This minibinder is a single chain of 93 residues, aimed at the type IV pilus assembly protein PilZ from Psychromonas. Everything here, structures and outcomes alike, comes from computation; no binding has been measured.

Target sequence: MIIGQDERRLFHRMAIESTVKIILNEQEYQGICKDLSSTGMSVRLTDNIVQHGDKIEIKLGEEGSRFPPFSANATVVRMSEHDDHYMAALELTAVT

Starting design: SLEEMEDRMYEKLLELKARDPWFALAMYVAVQEVLLAARKMRKSSPKKREKLRKRYIKQMRKLVESVRKFFPGKSADIDKLENMMLEYLRSVQ

Predicted structure:
């Protein structure tokens, strides 16, 4: 067990694989939410479309679902570059 | 019907969203996973469906346990939605 992840385990991260839409400056981008916690979420992106400090809107929910998508405002608190993708750490600020 | 059960779960999620949006988001994700599981079950053969039902109920309970640890003090609302999700998965034909 890796000790360096204790804070995330104390807050119980839900590992998920859900499509999310990111809306920035009236542009829509698609990502994959990889986990969710009370402090935020992590989103995998194919392109470097957001930066630390960006204020965005997110939408979770499948297209064509009988349930309306869950919408929220978020701030990008961290971007990490990986070999073939980016990971954005988001802090959810308000449900819309 | 399954549609009526979905509507009741959605109504509960709207109630939670008004009171505790972060908690509602966590439960929304859990309900969405159950709806996806039901779609997969309906596409399977009747024999395979019963194996999938048991598997998805177990997975749903594990996800709900994570929510329960993350949101102490929300047990009554969690229990209600868990029971709705369980009834829903048991009703898929």
């Amino acid at each position: 067990m890796i000790i360096g992840q204790d804070e995330r385990r104390l807050f119980h991260r839900m590992a998920i694989e859900s499509t999310v839409k990111i809306i920035l400056n009236e542009q829509e981008y698609q990502g994959i939410c990889k986990d969710l916690s009370s402090t935020g979420m992590s989103v995998r992106l194919t392109d470097n479309i957001v930066q630390h400090g960006d204020k965005i809107e997110i939408k979770l929910g499948e297209e064509g679902s009988r349930f309306p998508p869950f919408s929220a405002n978020a701030t990008v608190v961290r971007m990490s570059e990986h070999d073939d993708h980016y990971m954005a750490a988001l802090e959810l600020t308000a449900v819309t | 019907s399954l549609e009526e059960m979905e509507d009741r779960m959605y109504e509960k999620l709207l109630e939670l969203k008004a009171r505790d949006p972060w908690f509602a988001l966590a439960m929304y994700v859990a309900v969405q996973e159950v709806l996806l599981a039901a779609r997969k079950m309906r596409k399977s053969s009747p024999k395979k469906r019963e194996k999938l039902r048991k598997r998805y109920i177990k997975q749903m309970r594990k996800l709900v346990e994570s929510v329960r640890k993350f949101f102490p003090g929300k047990s009554a609302d969690i229990d209600k939605l868990e029971n709705m999700m369980l009834e829903y998965l048991r009703s898929v034909q």

Three binder helices meet the target. Helix 1 brings acidic residues to the target's Arg66: Glu6 and Asp7 form salt bridges with it, and Glu3 lies against it. Nearby, Tyr10 covers Phe67 and Pro68. Helix 2 supplies most of the nonpolar surface. Its Pro21 touches Val95, Trp22 reaches Ser38 and Leu92, Leu25 meets Leu36 and Phe70, and Tyr28 sits over Leu60, Phe67 and Phe70. Helix 3 adds Leu63 against Met14, and Phe70 beside His12, Ser37 and Ser38. The starting design is the first incumbent, and each variant is compared with the incumbent of its moment.

## Pro21Asp

Q: Pro21 is at the start of helix 2. Does the Pro21Asp variant outperform the incumbent at predicted binding?

A: No, it is predicted to underperform, and the incumbent stays. Pro21 rests on the target's Val95, whereas the model cannot place Asp21 with confidence. A likely reason is that a charged side chain gains little from a nonpolar valine.

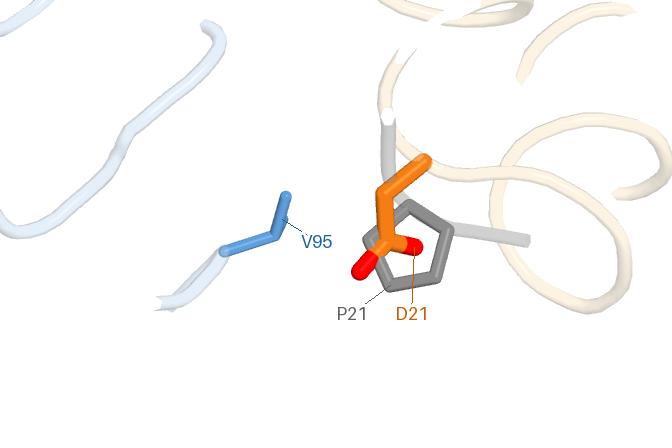
Pro21Asp near the target's Val95, with the old side chain gray, the new one orange and target residues blue. Throughout, dashed lines are the polar contacts of just the one model drawn; some don't hold up in repeat predictions, and the text doesn't count them.

## Glu3Ile

Q: Glu3 is near the beginning of helix 1. Does Glu3Ile help or hurt predicted binding?

A: Neither; the prediction is about level, and the incumbent stays. Glu3 lies against the target's Arg66, and Ile3 keeps only a faint touch there, while the binder's Leu25 gains contact with Leu60. Perhaps the lost charge matters little because Glu6 and Asp7 already pair with Arg66.

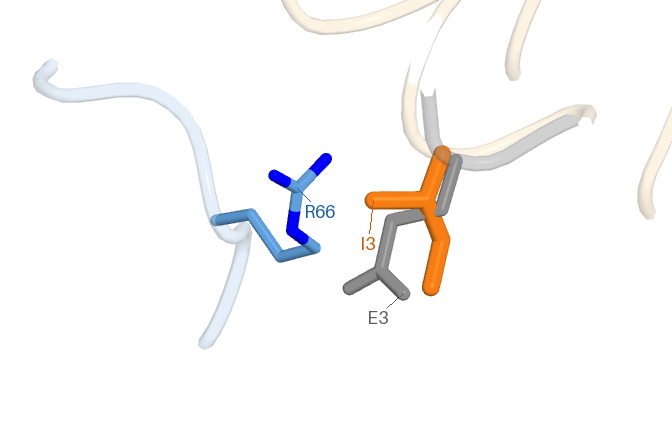
Glu3Ile beside the target's Arg66.

## Phe70Ile

Q: Phe70 belongs to helix 3. Say whether Phe70Ile raises predicted binding.

A: It does, by a plain margin in the prediction, so Ile70 is carried forward. Phe70 touches the target's His12, Ser37 and Ser38; Ile70 keeps His12 and adds Arg13 and Met14. The binder's Val29 also gains Met14. The smaller aliphatic side chain probably suits this spot better than the bulky ring.

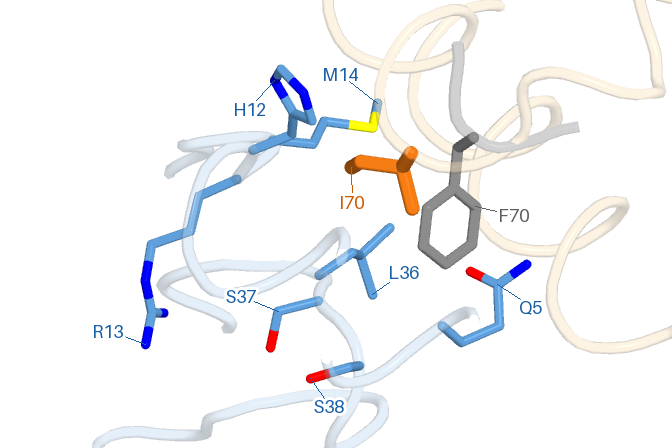
Phe70Ile among target residues including His12, Arg13, Met14, Ser37 and Ser38.

## Glu6Ile, Leu36Phe and Leu63His

Q: These replacements fall on helix 1, helix 2 and helix 3 in turn. Does the triple variant outperform the incumbent at predicted binding?

A: No, it is predicted to underperform, and the incumbent stays. Ile6 still touches the target's Arg66 but cannot form the salt bridge that Glu6 makes. Phe36 loses Leu36's slight contact with Glu62, and His63 remains against Met14. The missing charge pair is a plausible cost, though the three changes are not separated.

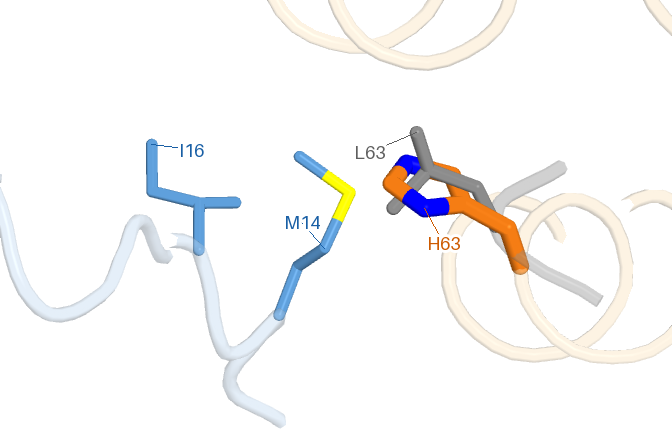
Leu63His near the target's Met14 and Ile16.

## Tyr10Phe

Q: Tyr10 is on helix 1. Does Tyr10Phe help or hurt predicted binding?

A: Neither; the two are predicted to bind about equally, and the incumbent stays. Tyr10 covers the target's Phe67 and Pro68, while Phe10 covers Arg66 and Phe67. Leu14 gains contacts with Phe67 and Pro68, but Tyr28 loses its hydrogen bonds to the backbone of Leu60 and Pro68. The ring, which both versions keep, may matter more here than the hydroxyl.

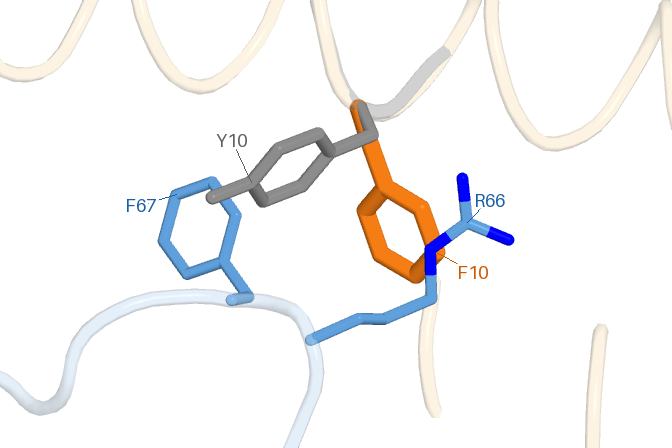
Tyr10Phe near the target's Arg66 and Phe67, with the old binder laid onto the new pose.

## Trp22Phe

Q: Trp22 is near the start of helix 2. Say whether Trp22Phe raises predicted binding.

A: It does, and the predicted gain is large; Phe22 is carried forward. In the incumbent, Trp22 touches only the target's Leu92. Phe22 reaches Thr39, Leu92, Thr93, Ala94 and Val95. Leu25 also gains Val95, and Tyr10 gains a hydrogen bond to the backbone of Pro68. The smaller aromatic ring presumably fits this largely nonpolar strand more closely.

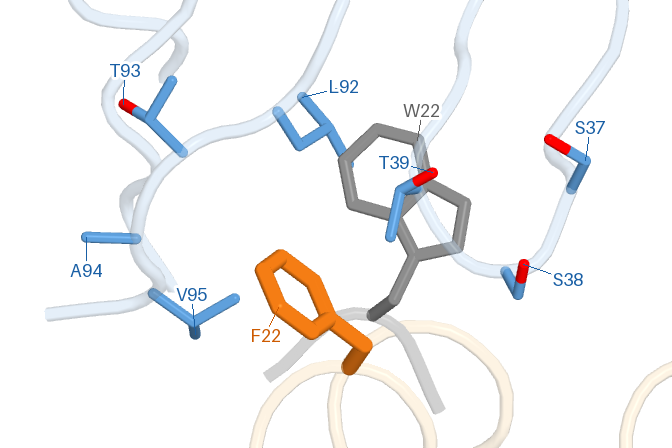
Trp22Phe along the target's Leu92 to Val95, with Ser37, Ser38 and Thr39 nearby.

## Phe22Gly, Gln32Ser and Leu63Arg

Q: The first two replacements are on helix 2 and the third is on helix 3. Does this variant outperform the incumbent at predicted binding?

A: No, it underperforms by a wide predicted margin, and the incumbent stays. Phe22's broad contact shrinks to Gly22's slight touch on the target's Leu92. Ser32 loses a faint contact with Gly61 and Glu62, while Arg63 keeps Met14 and adds a hydrogen bond to the backbone of Ala15. The loss of the ring is the most visible change, but the variant does not isolate it.

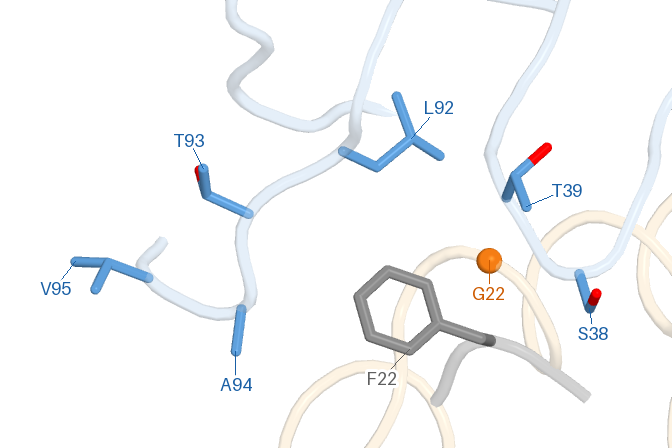
Phe22Gly near the target's Ser38, Thr39 and Leu92 to Val95.

## Phe71Tyr

Q: Phe71 is in a loop just after helix 3. Does Phe71Tyr help or hurt predicted binding?

A: Neither; predicted binding is about the same, and the incumbent stays. Both side chains rest on the target's Ser38. Phe22 loses Thr39 and Ile70 loses Met14, without a clear shift in the outcome. Two similar aromatic rings may simply be interchangeable here.

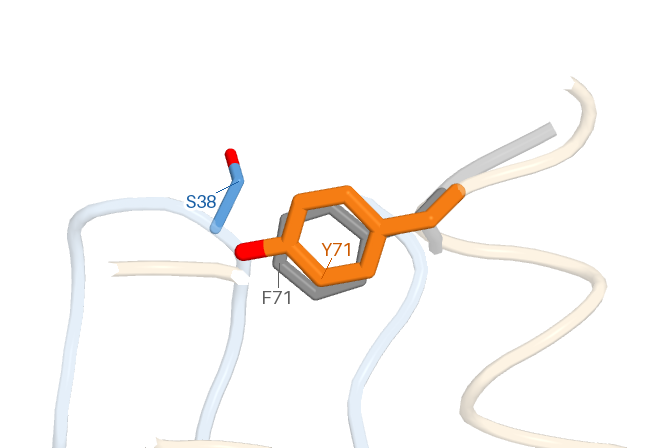
Phe71Tyr against the target's Ser38.

## Glu6Phe, Leu14Met and Pro72Arg

Q: The first two replacements are on helix 1 and the last is in the loop after helix 3. Say whether the triple variant raises predicted binding.

A: It doesn't; the prediction is lower, and the incumbent stays. Glu6 has a salt bridge with the target's Arg66 and contact with Phe67. Phe6 touches both residues but carries no charge. Met14 improves on Leu14's slight contact with Phe70, and position 72 has no steady target contact either way. Losing the charge pair may again be costly, but the combination leaves that open.

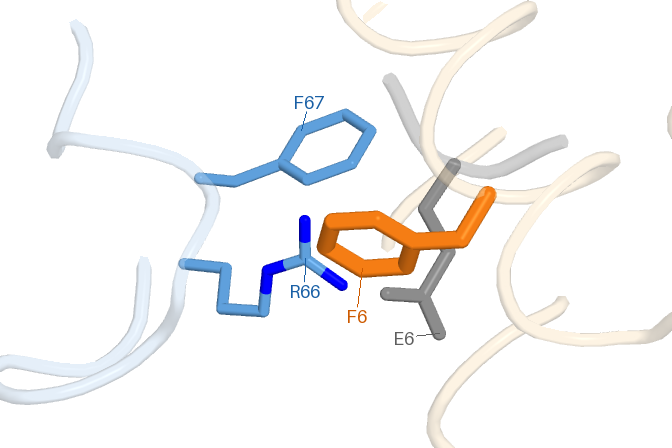
Glu6Phe beside the target's Arg66 and Phe67.

## Leu25Gln

Q: Leu25 is in helix 2, one turn after Phe22. Does the Leu25Gln variant outperform the incumbent at predicted binding?

A: No, it is expected to underperform, and the incumbent stays. Leu25 touches the target's Leu36, Phe70 and Val95; Gln25 exchanges Leu36 for Leu60 and keeps the other two. The number of neighbors hardly changes, so the likely problem is a polar side chain among nonpolar ones.

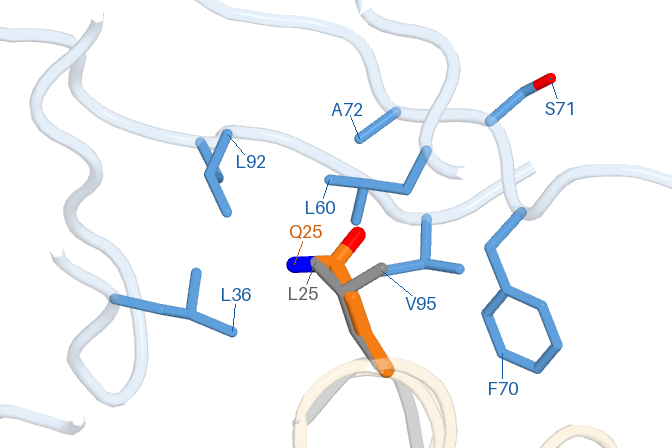
Leu25Gln among target residues including Leu36, Leu60, Phe70, Leu92 and Val95.

## Glu3Asp

Q: This replacement returns to Glu3 on helix 1. Does Glu3Asp help or hurt predicted binding?

A: Neither; the variant is predicted to match the incumbent, which stays. Both acids lie against the target's Arg66. The negative charge is kept, and the shorter side chain seems to make little difference.

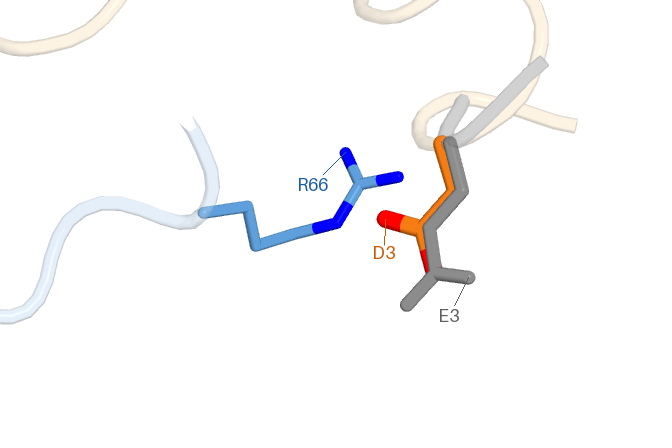
Glu3Asp beside the target's Arg66.

## Gln32Glu

Q: Gln32 is on helix 2. Say whether Gln32Glu raises predicted binding.

A: It doesn't; predicted binding is flat, and the incumbent stays. Gln32 only grazes the target's Gly61 and Glu62, while Glu32 forms hydrogen bonds to the backbone of Glu62 and to Ser65. Yet Tyr10 loses its hydrogen bond to the backbone of Pro68. Placing a negative charge near the acidic Glu62 might also offset the gain.

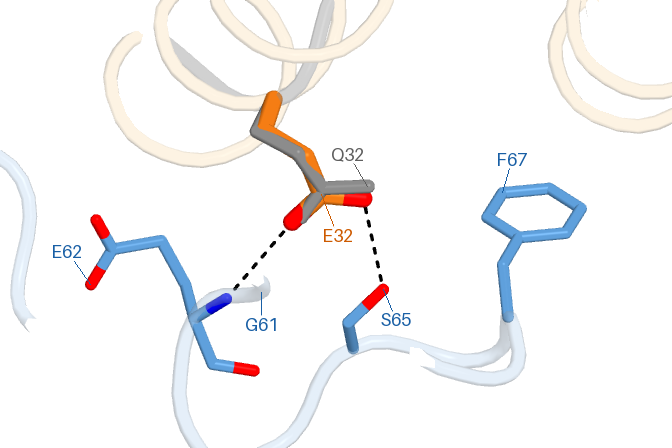
Gln32Glu near the target's Gly61, Glu62, Ser65 and Phe67.

## Phe22Leu, Ala26Val and Tyr28Arg

Q: All three replacements are on helix 2. Does this variant outperform the incumbent at predicted binding?

A: No, it falls far short in the prediction, and the incumbent stays. Leu22 keeps only Leu92 of Phe22's five target contacts. Val26 gains firmer contact with Leu36. Arg28 keeps Leu60 and Phe70 but loses Gly61 and Pro69, and its hydrogen bond goes to the backbone of Pro68 instead of Leu60. Losing two aromatic rings may explain much of the drop, though neither loss is tested alone.

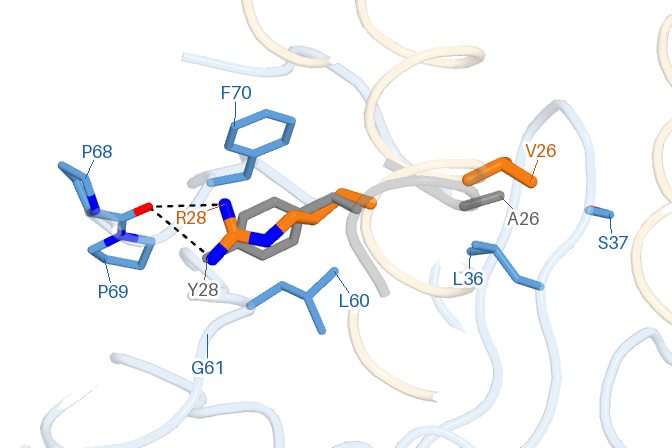
Tyr28Arg and Ala26Val near target residues including Leu36, Leu60, Gly61, Pro69 and Phe70.

## Ala26Leu, Ala30Val and Glu33Gln

Q: These replacements also lie along helix 2. Do they help or hurt predicted binding?

A: Together they help, by a plain predicted margin, and all three are carried forward. Leu26 settles against the target's Leu36 and Ser37, and Val30 against Met14, where the alanines had only slight contacts. Gln33 gives up Glu33's hydrogen bond to Ser18 and touches Ile16. Added nonpolar surface probably contributes, but the individual shares are unknown.

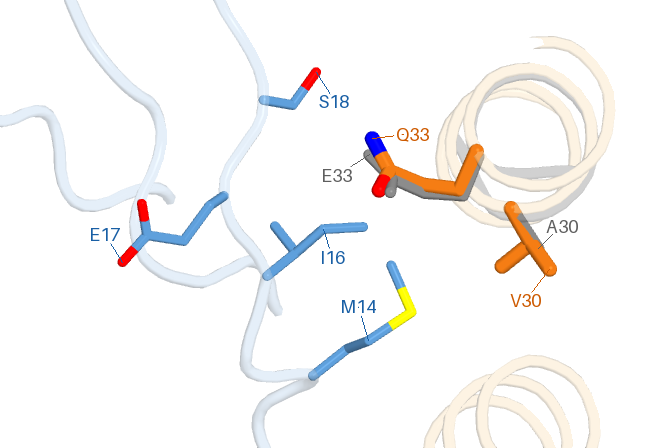
Glu33Gln and Ala30Val near the target's Met14, Ile16, Glu17 and Ser18.

## Leu35Phe

Q: Leu35 is farther along helix 2. Say whether Leu35Phe raises predicted binding.

A: It doesn't; the prediction stays level, as does the incumbent. Leu35 and Phe35 both rest on the target's Phe67. Tyr10 gains a hydrogen bond to the backbone of Pro68, while Tyr28 loses one to that same residue. Either nonpolar side chain appears to suit Phe67.

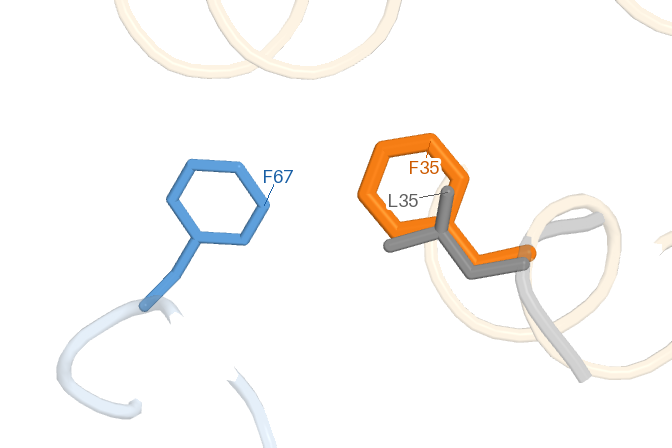
Leu35Phe against the target's Phe67.

## Tyr10Met

Q: This replacement returns to Tyr10 on helix 1. Does the Tyr10Met variant outperform the incumbent at predicted binding?

A: No, they are predicted to perform alike, and the incumbent stays. Met10 keeps both of Tyr10's contacts, the target's Phe67 and Pro68. With Phe10 also level earlier, nonpolar coverage seems to be enough here, and a ring is not essential.

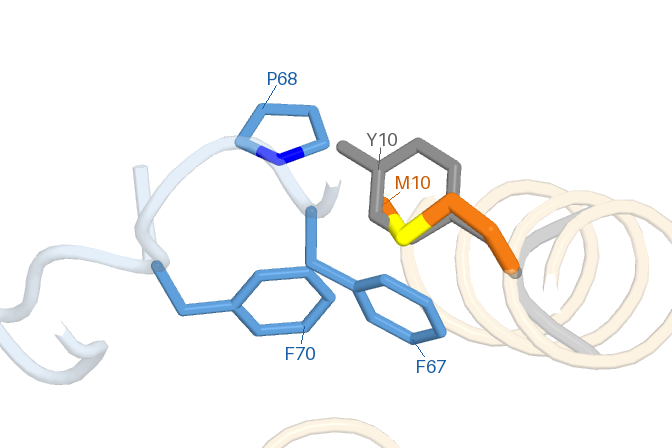
Tyr10Met near the target's Phe67, Pro68 and Phe70.

## Ile70Tyr

Q: Position 70, on helix 3, now holds isoleucine. Does Ile70Tyr help or hurt predicted binding?

A: It hurts, and the predicted loss is large; the incumbent stays. Ile70 touches the target's His12, Arg13, Met14, Ser37 and Ser38, but Tyr70 keeps only Arg13. Val29 also loses Met14, and Gln33 loses Ile16. As with the original phenylalanine, a large ring seems to fit less well than isoleucine.

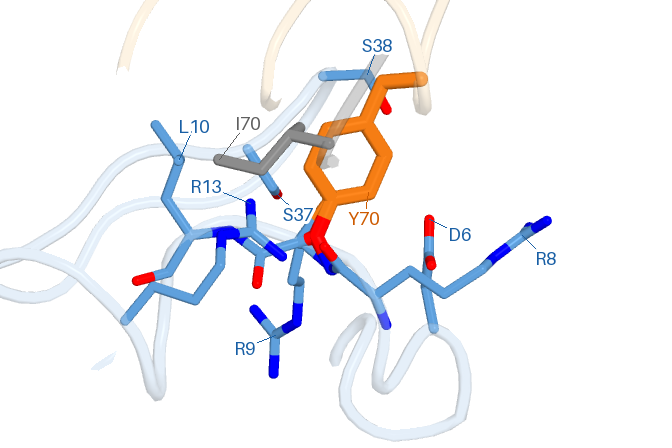
Ile70Tyr near target residues including Arg13, Ser37 and Ser38.

## Val30Gly, Gln33Leu and Lys69His

Q: Two replacements are on helix 2 and one is on helix 3. Say whether this variant raises predicted binding.

A: It doesn't; it is predicted to lower it, and the incumbent stays. Gly30 loses Val30's contact with the target's Met14, and Leu33 loses Gln33's contact with Ile16. His69 still touches His12, as Lys69 does. Lost nonpolar surface at position 30 is a reasonable suspect, but the changes come as a group.

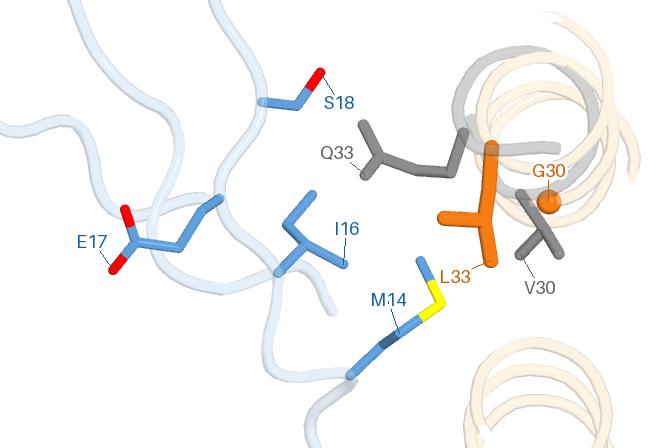
Gln33Leu and Val30Gly near the target's Met14, Ile16, Glu17 and Ser18.

## The final design

The last incumbent is the best design overall, predicted to bind far better than the starting one. It carries Trp22Phe, Ala26Leu, Ala30Val, Glu33Gln and Phe70Ile.

Final design: SLEEMEDRMYEKLLELKARDPFFALLMYVVVQQVLLAARKMRKSSPKKREKLRKRYIKQMRKLVESVRKIFPGKSADIDKLENMMLEYLRSVQ

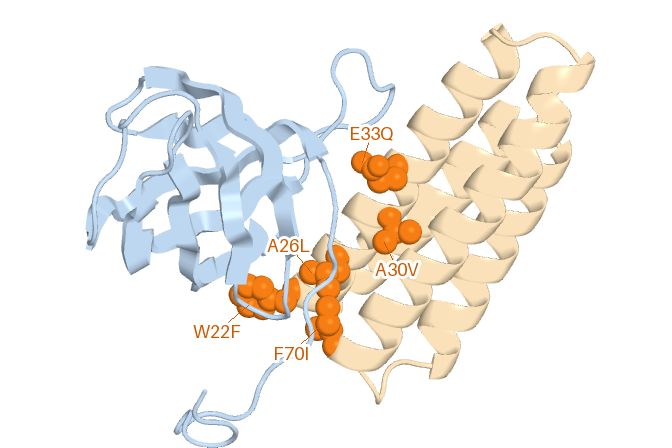
The whole final complex, with the target pale blue, the binder pale orange and the side chains that differ from the start shown as orange spheres.

## What this target wants from a binder

The predictions favor a nonpolar helix 2 against the target's strands. Position 22 matters most clearly: phenylalanine is favored over tryptophan, and leucine and glycine appear only in variants that lose badly. Leucine is preferred to glutamine at 25, and proline to aspartate at 21. Leucine at 26, valine at 30 and glutamine at 33 are favored as a set, so their separate worth remains open.

On helix 3, position 70 favors compact isoleucine over phenylalanine and especially tyrosine. On helix 1, an acid at position 6 suits the target's Arg66; both uncharged substitutes sit in losing groups, so this lesson is likely but not isolated. Position 3 is more forgiving, since aspartate and even isoleucine hold level.

Position 10 accepts tyrosine, phenylalanine or methionine over Phe67, position 35 accepts leucine or phenylalanine, and position 71 accepts phenylalanine or tyrosine. What the predictions advise against is charge or polarity facing the nonpolar strands, and a large ring at position 70. Extra hydrogen bonds alone are no guarantee: Gln32Glu gains two and is still predicted only to break even.